Nanobody design against small ribosomal subunit protein uS19

The nanobody covers a surface of small ribosomal subunit protein uS19 made of an exposed strand, neighboring helices and loops. It offers backbone groups for hydrogen bonding, along with aromatic, aliphatic and acidic side chains.

Target sequence: MPRSVKKGPFYDNHLLVKVLKQKDLKNKKVIKTWSRRSTILPQFRGNTFAVYNGRVHIPVYINEDMVGHKLGEFSPTRTYRGHDKKDKKIQKK

Starting nanobody: QVQLQESGGGLVQPGGSLRLSCAASGFTGVFPQASWVRQAPGEGREWVSVIDEDGSYKYYVDSVKGRFTIARDNVKNTLYLLMDSLKSDDTAVYYCAKFALPSRKRPQLYWGQGTQVTVSS

Structure prediction before any mutation:
């Protein structure tokens, strides 16, 4: 059974191109994107992506802890309140 | 559980200054990314400023550059926004928003209740 020669997480290549294009800049531009499904690559560190969440683009600065996650995980469509005591709609009856 | 509490809002004249604070409780680490987000009446939410874990990276939306300063104190787990040269267009509810990266779960974005900033002549 042949093995795939290429392995790796999914990402839109145009994002990596934009990152590499500004690799040497002191003041990197925010990269506006709709690609919520792209995996955050190690090369993305130190860049800011404005990631669309269905309504606004949320600026997300990439640090080492975020590598391996998808961009969309940092641009949620819902917000948590800091207190998640209510499971589903128990109190709404 | 993680709770965020903003303070420092109020009524101020144009050209004035305010310092907003956001204290976090129920979390024993450092948030990888923290933000100030504002919402004016009838408007969508606008990310005003972002700061990374150690404060080495800071982002500001163009409309506040040079006037606002974001800072954090990781010992007190507190986020700050120093607002100078305030304008009527800065009137909004200001929210603290912080990401947490729970082990083996998706990142969670927590919000405070907001603090009102009103700039009126």
């Amino acid at each position: 059974m042949p093995r795939s020669v290429k392995k790796g997480p999914f990402y839109d290549n145009h994002l990596l191109v934009k990152v590499l294009k500004q690799k040497d800049l002191k003041n990197k531009k925010v990269i506006k994107t709709w690609s919520r499904r792209s995996t955050i690559l190690p090369q993305f560190r130190g860049n800011t992506f404005a990631v669309y969440n269905g309504r606004v683009h949320i600026p997300v600065y990439i640090n080492e802890d975020m590598v391996g996650h998808k961009l969309g995980e940092f641009s949620p469509t819902r917000t948590y309140r800091g207190h998640d005591k209510k499971d589903k709609k128990i109190q709404k009856k | 559980q993680v709770q965020l509490q903003e303070s420092g809002g109020g009524l101020v004249q144009p050209g004035g200054s305010l310092r907003l604070s956001c204290a976090a409780s129920g979390f024993t680490g450092v948030f990888p990314q923290a933000s100030w987000v504002r919402q004016a009446p009838g408007e969508g939410r606008e990310w005003v400023s972002v700061i990374d874990e150690d404060g080495s990276y800071k982002y500001y939306v163009d409309s506040v550059k040079g006037r606002f300063t974001i800072a954090r104190d990781n010992v007190k787990n507190t986020l700050y926004l120093l607002m100078d040269s305030l304008k009527s267009d800065d009137t909004a509810v200001y929210y603290c928003a912080k990401f947490a990266l729970p082990s083996r779960k998706r990142p969670q974005l927590y919000w405070g209740q907001g603090t009102q900033v009103t700039v009126s002549s």

Numbering is sequential along each chain and follows no antibody scheme. All structures are computed, and each effect comes from comparing predicted interfaces rather than from measurement. Every round applies its swaps to the running best, initially the starting nanobody.

Round 1. Y59W/Y110E is disfavored by the calculation. Binder Y59, in CDR2, rests against target V30 and P59, while binder Y110, in CDR3, has no steady partner. The variant cannot be placed reliably, so either the larger ring or the new charge may be responsible.

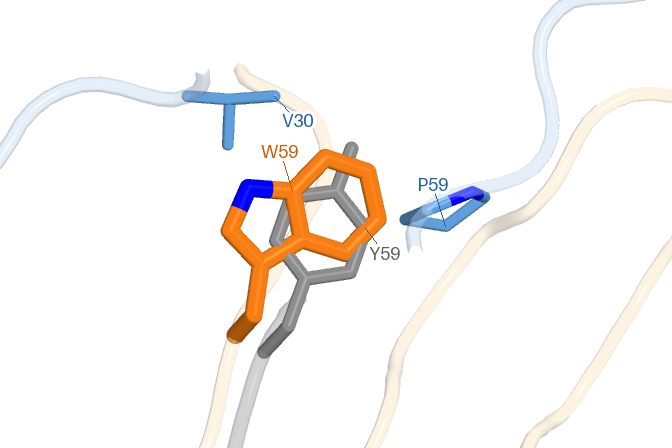
Y59W beside target V30 and P59, with the old side chain gray, the new one orange and target residues blue. In every panel, a dashed line is a polar contact in that particular model; a bond that most other predictions lack is treated as absent in the text.

Round 2. With Y57F/F99N, predicted binding is weaker. Binder Y57 hydrogen-bonds to target T48 and leans on target Y61, and binder F99 meets target F74. The swaps remove a hydroxyl and an aromatic ring, both plausible losses, and leave the binding geometry uncertain.

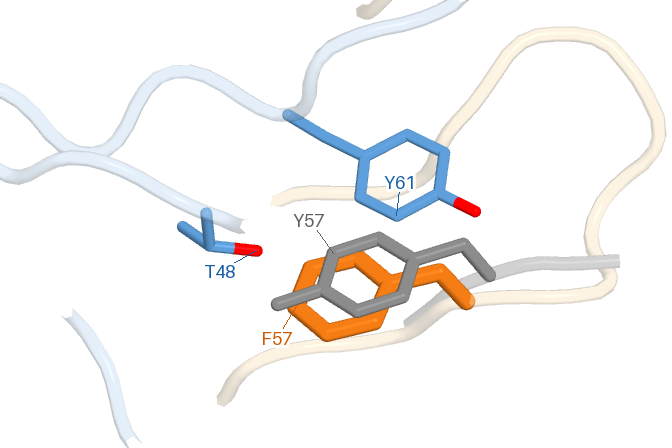
Y57F near target T48 and Y61.

Round 3. The predicted effect of P32Q/Q33F, in CDR1, is strongly negative. Binder P32 only grazes target N63, but binder Q33 hydrogen-bonds to the backbone of target P59 and Y61. A phenyl ring cannot make those bonds, which may explain why no convincing complex emerges.

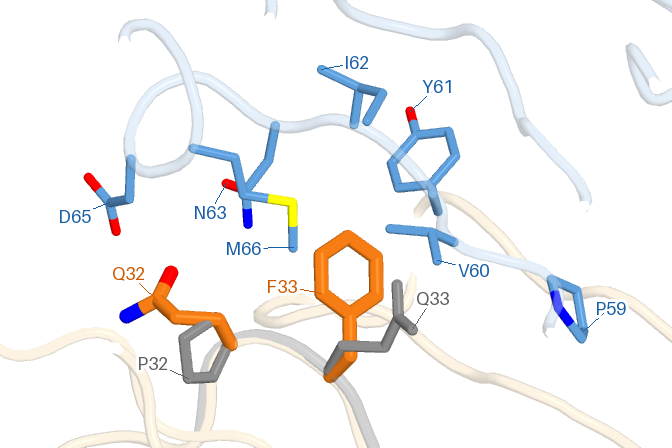
P32Q/Q33F laid onto the earlier pose, near target P59, Y61 and N63.

Round 4. Q33W/Q108Y is strongly disfavored. Binder Q108 has no consistent contact to lose, whereas binder Q33 again gives up the amide that reaches the target strand. The variant has no dependable placement, and suspicion falls on position 33, although it was not changed alone.

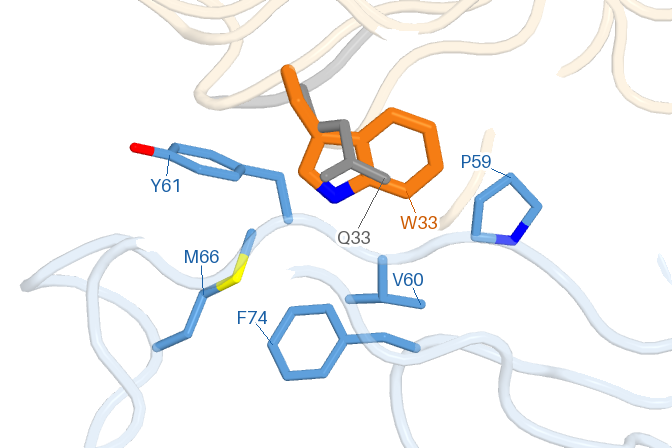
Q33W laid onto the earlier pose, near target P59, V60 and Y61.

Round 5. D52N/Y57N is predicted to stabilize the complex. Both CDR2 asparagines lie against target Y61, binder N57 preserves the hydrogen bond to target T48, and binder Q33 gains contact with target V60. Compact, neutral side chains may suit this patch. Both swaps enter the running best.

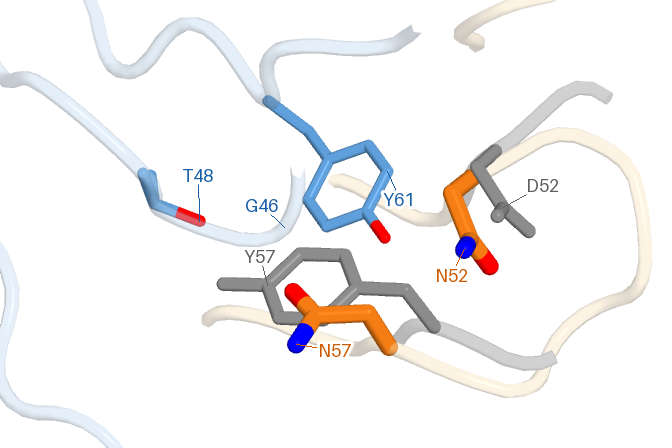
D52N/Y57N with target G46, T48 and Y61.

Round 6. P32I/N57Y/F99L/L101I leaves predicted binding about the same. Binder I32 reaches target M66, the restored tyrosine adds packing against target T48, and the two CDR3 positions keep their partners. The binder shifts, however, and its Q33 leaves target V60. Gains and losses may cancel, and the running best stays.

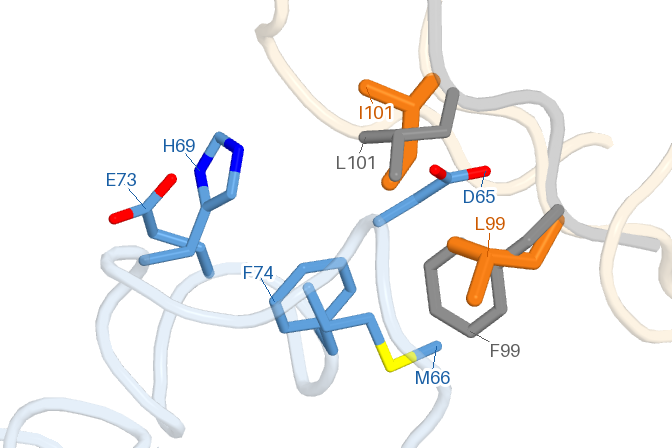
F99L/L101I facing target D65, M66 and F74.

Round 7. For P32L/Q33R/R106N/L109I, predicted binding is much weaker. Long, charged arginine replaces the glutamine that bonds to the target backbone, and binder L109, which touches target P76, changes shape. Either could matter, but the modelled complex is too uncertain to say.

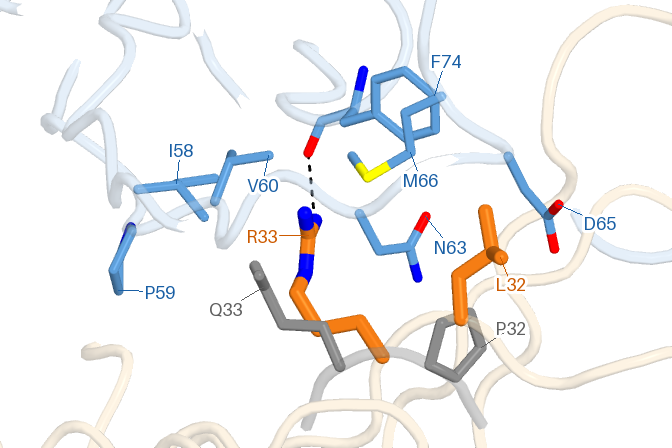
P32L/Q33R near target P59, V60 and N63.

Round 8. The calculation strongly disfavors N52T/Y59V/F99Y/L101K. All four positions touch the target beforehand, and no reliable arrangement is found afterward. Possible costs include shrinking the side chain over target V30 and P59 and bringing a charge next to nonpolar target M66 and F74.

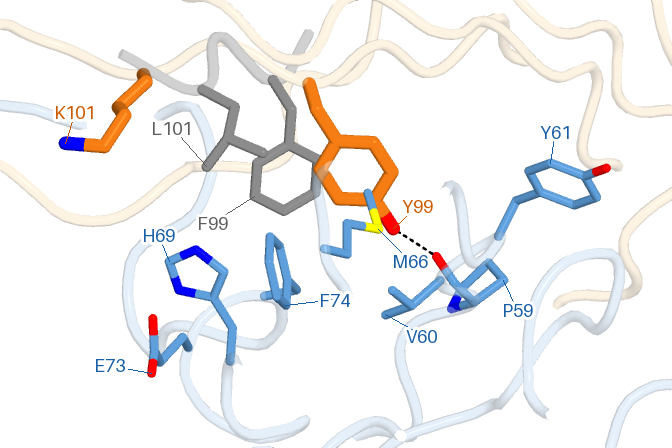
F99Y/L101K near target M66, E73 and F74.

Round 9. P32N/P107F has a negative predicted effect. Binder N32 gains a hydrogen bond to target D65, but binder L101 loses that residue and framework W47 loses target V56. Binder F107 keeps target F74 while trading target E73 for M66. The new bond apparently does not repay these disturbances.

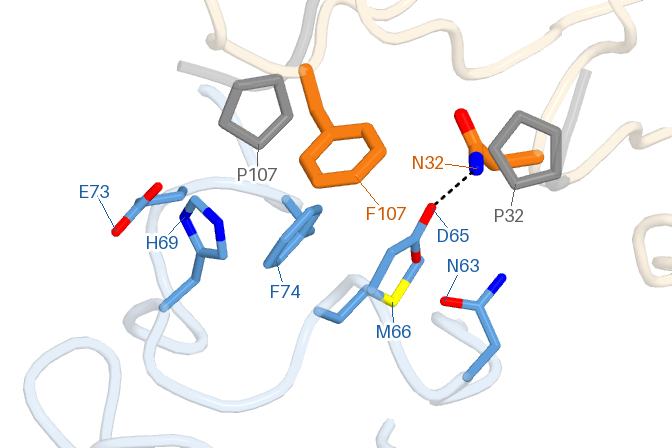
P32N/P107F with target D65, M66, E73 and F74.

Round 10. N52D/L109I is predicted to destabilize the complex severely. The original residues touch target Y61 and P76, respectively, and the variant cannot be positioned with confidence. Since the starting design accommodates binder D52, isoleucine's branching near the backbone is a suspect, though the aspartate now has a different neighbor at binder position 57.

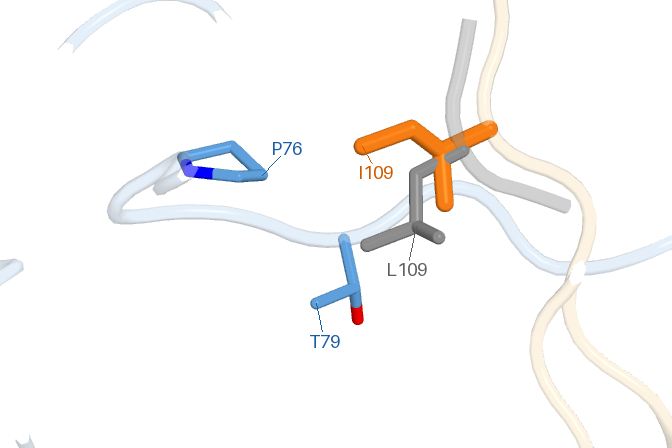
L109I laid onto the earlier pose, beside target P76 and T79.

Round 11. Predicted binding is far weaker with F99L/P107A. Binder F99 and P107 both press against target F74, and trimming them together leaves no well-defined complex. F99L is tolerated among the swaps of round 6, so the loss of proline's rigidity, or the combination, may be the cause.

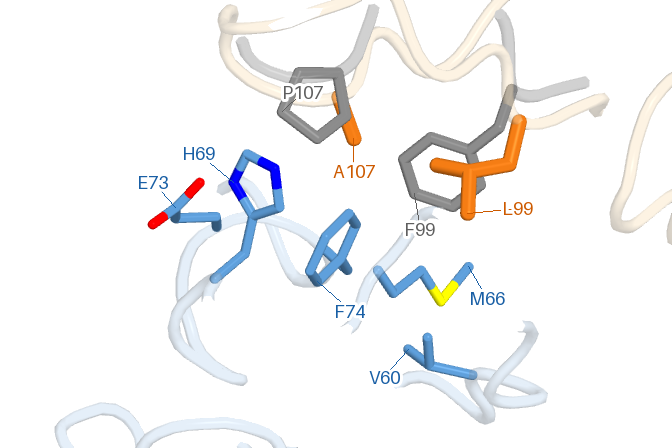
F99L/P107A around target E73 and F74.

Round 12. L101I/L109W is favored by the calculation. Binder I101 retains target D65, M66 and F74, while binder W109 spans target F74 and P76, where leucine reached only the proline. As the binder shifts, its F99 gains target M66 and its W47 loses target V56. Broader nonpolar coverage plausibly helps, and both swaps are carried forward.

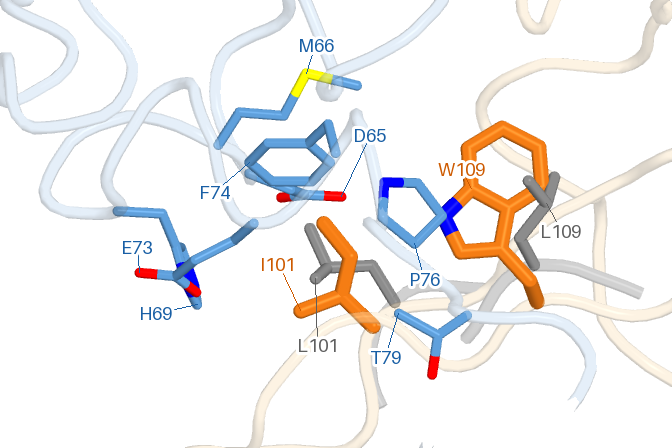
L101I/L109W with target D65, M66, F74 and P76.

Round 13. The predicted effect of Y59R/W109F is negative. Binder R59 hydrogen-bonds to the backbone of target K28 but leaves target P59. In the shifted complex, binder F109 meets target I58 instead of F74, and binder W47 loses target I58. The lost packing seems to outweigh the new contacts.

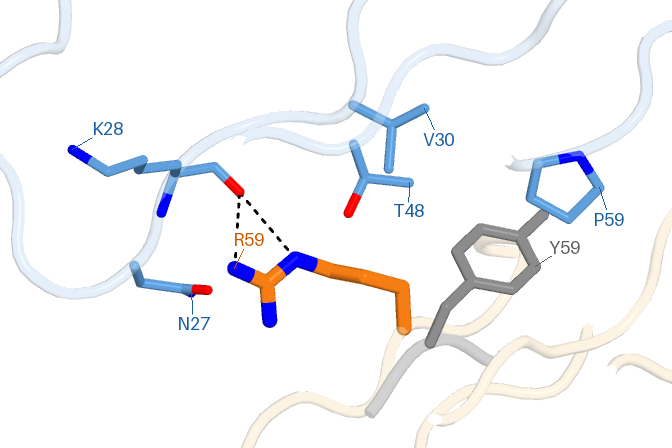
Y59R among target K28, V30, T48 and P59.

Round 14. N57Y/K58T/F99L/P107V weakens predicted binding. Binder Y57 bonds to target T48, binder T58 makes no steady contact, and binder V107 keeps proline's partners. The cost may lie in binder L99 missing target M66 and binder Y59 slipping off target V30 as the nanobody moves.

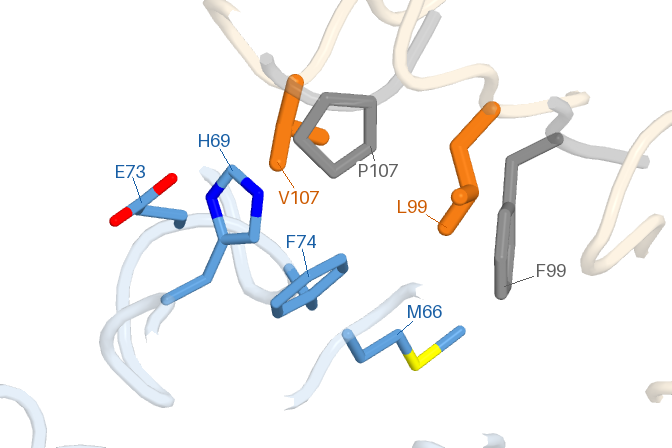
F99L/P107V beside target M66, E73 and F74.

Round 15. Y59H/I101L/R106P/W109Y is disfavored. Binder H59 exchanges target P59 for a hydrogen bond to target T48, binder L101 loses target M66, and binder Y109 moves from target F74 to I58. Framework contacts also rearrange. Again, an added polar bond seems not to compensate for displaced nonpolar packing.

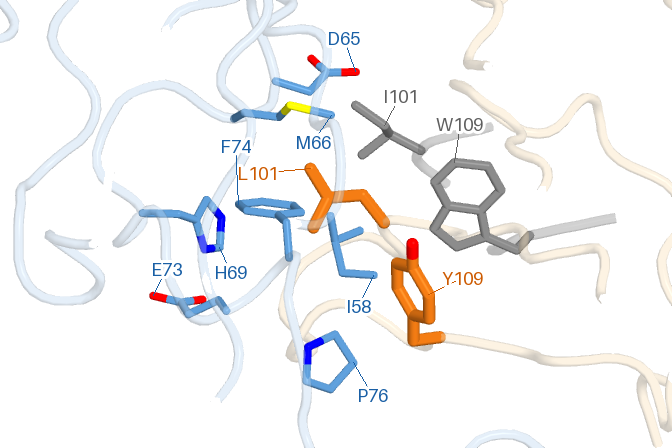
I101L/W109Y with target I58, M66, F74 and P76.

Round 16. With V30T/A34M/K105G/W109F, predicted binding is stronger. Binder positions 30 and 34 have no steady target contact, and 105 only brushes target H69. Unlike in round 13, binder F109 holds both target F74 and P76. The nanobody resettles, adding packing of its Q33 against target Y61 and its F99 against target V60. No single swap can be credited, and all four join the running best.

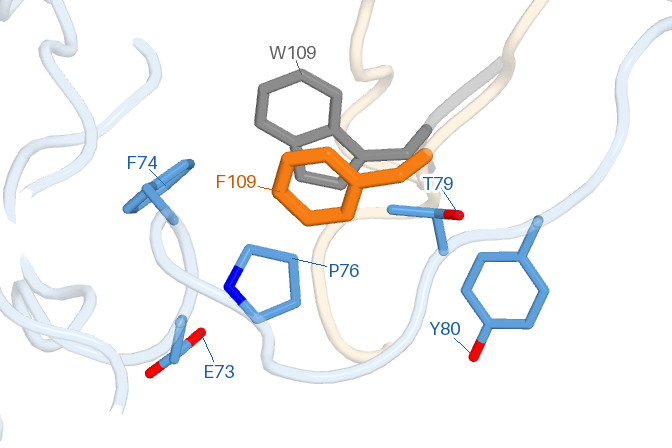
W109F near target F74 and P76, with the old binder laid onto the new pose.

Round 17. G105L/F109Y has a large negative predicted effect. Binder position 105 still just skims target H69, but binder Y109 loses target P76 and scarcely reaches target F74 in the shifted complex. The hydroxyl may fit this nonpolar patch poorly, or the loop may need glycine's flexibility.

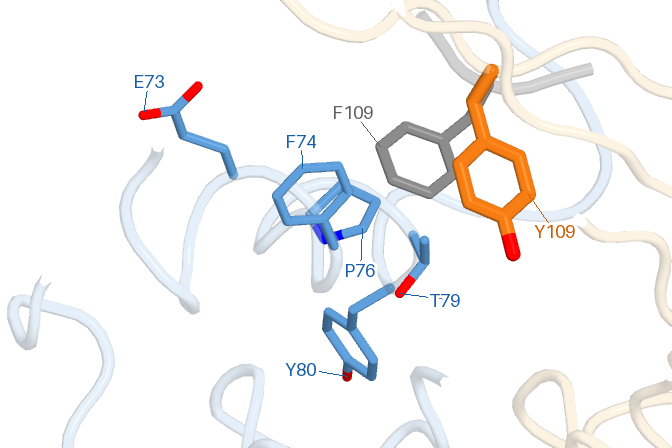
F109Y beside target F74 and P76.

Round 18. F109M/Y110W is predicted to destabilize the complex greatly. Binder M109 gives up target F74 and P76 for a glancing contact with target I58, and binder W110 lacks the tyrosine's contact with target G82. The nanobody moves, and its F99 loses target M66. Flexible methionine may be a poor substitute for a flat ring here.

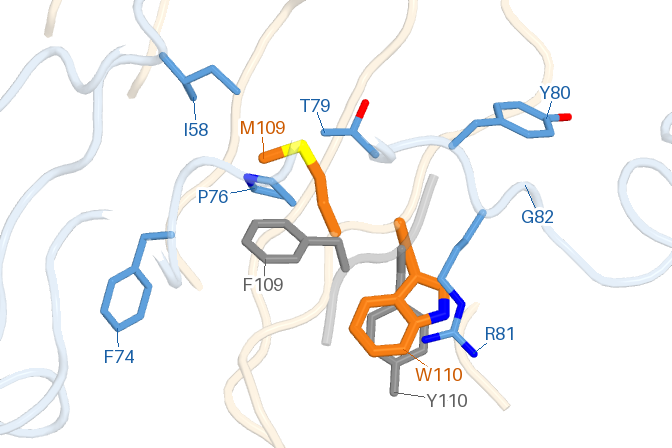
F109M/Y110W with target I58, F74, P76 and G82.

The overall best comes from round 16 and carries V30T/A34M/D52N/Y57N/L101I/K105G/L109F. Its predicted binding is much stronger than that of the start, with moderate confidence in the modelled interface.

Final nanobody: QVQLQESGGGLVQPGGSLRLSCAASGFTGTFPQMSWVRQAPGEGREWVSVINEDGSNKYYVDSVKGRFTIARDNVKNTLYLLMDSLKSDDTAVYYCAKFAIPSRGRPQFYWGQGTQVTVSS

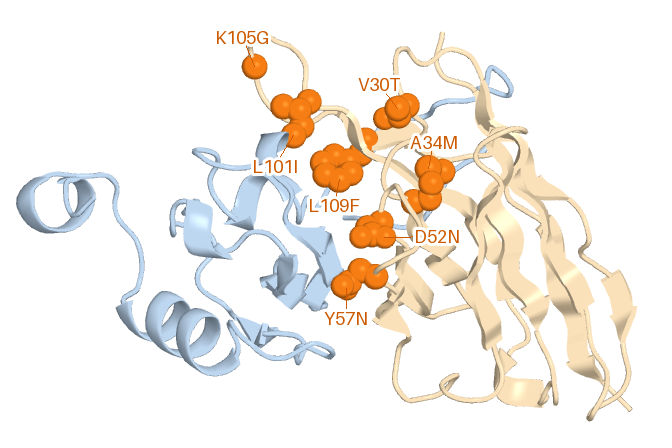
The whole final complex, with the target pale blue, the binder pale orange and side chains that differ from the start as orange spheres.

Along the target strand, the predictions favor binder Q33 for backbone hydrogen bonding and small, neutral amides at binder 52 and 57 against target Y61. Binder W47, V50 and Y59 cover target P59. Around target M66, F74 and P76, they favor a nonpolar CDR3 cluster of F99, I101, P107 and phenylalanine or tryptophan at 109.

The predictions argue against aromatic residues or arginine at binder 33, replacing binder Y59, shrinking binder 99 and 107 together, and isoleucine, methionine or tyrosine at binder 109. Because the swaps always come in groups, each preference is an inference. Overall, the calculation favors keeping the nonpolar packing intact over trading it for an extra hydrogen bond.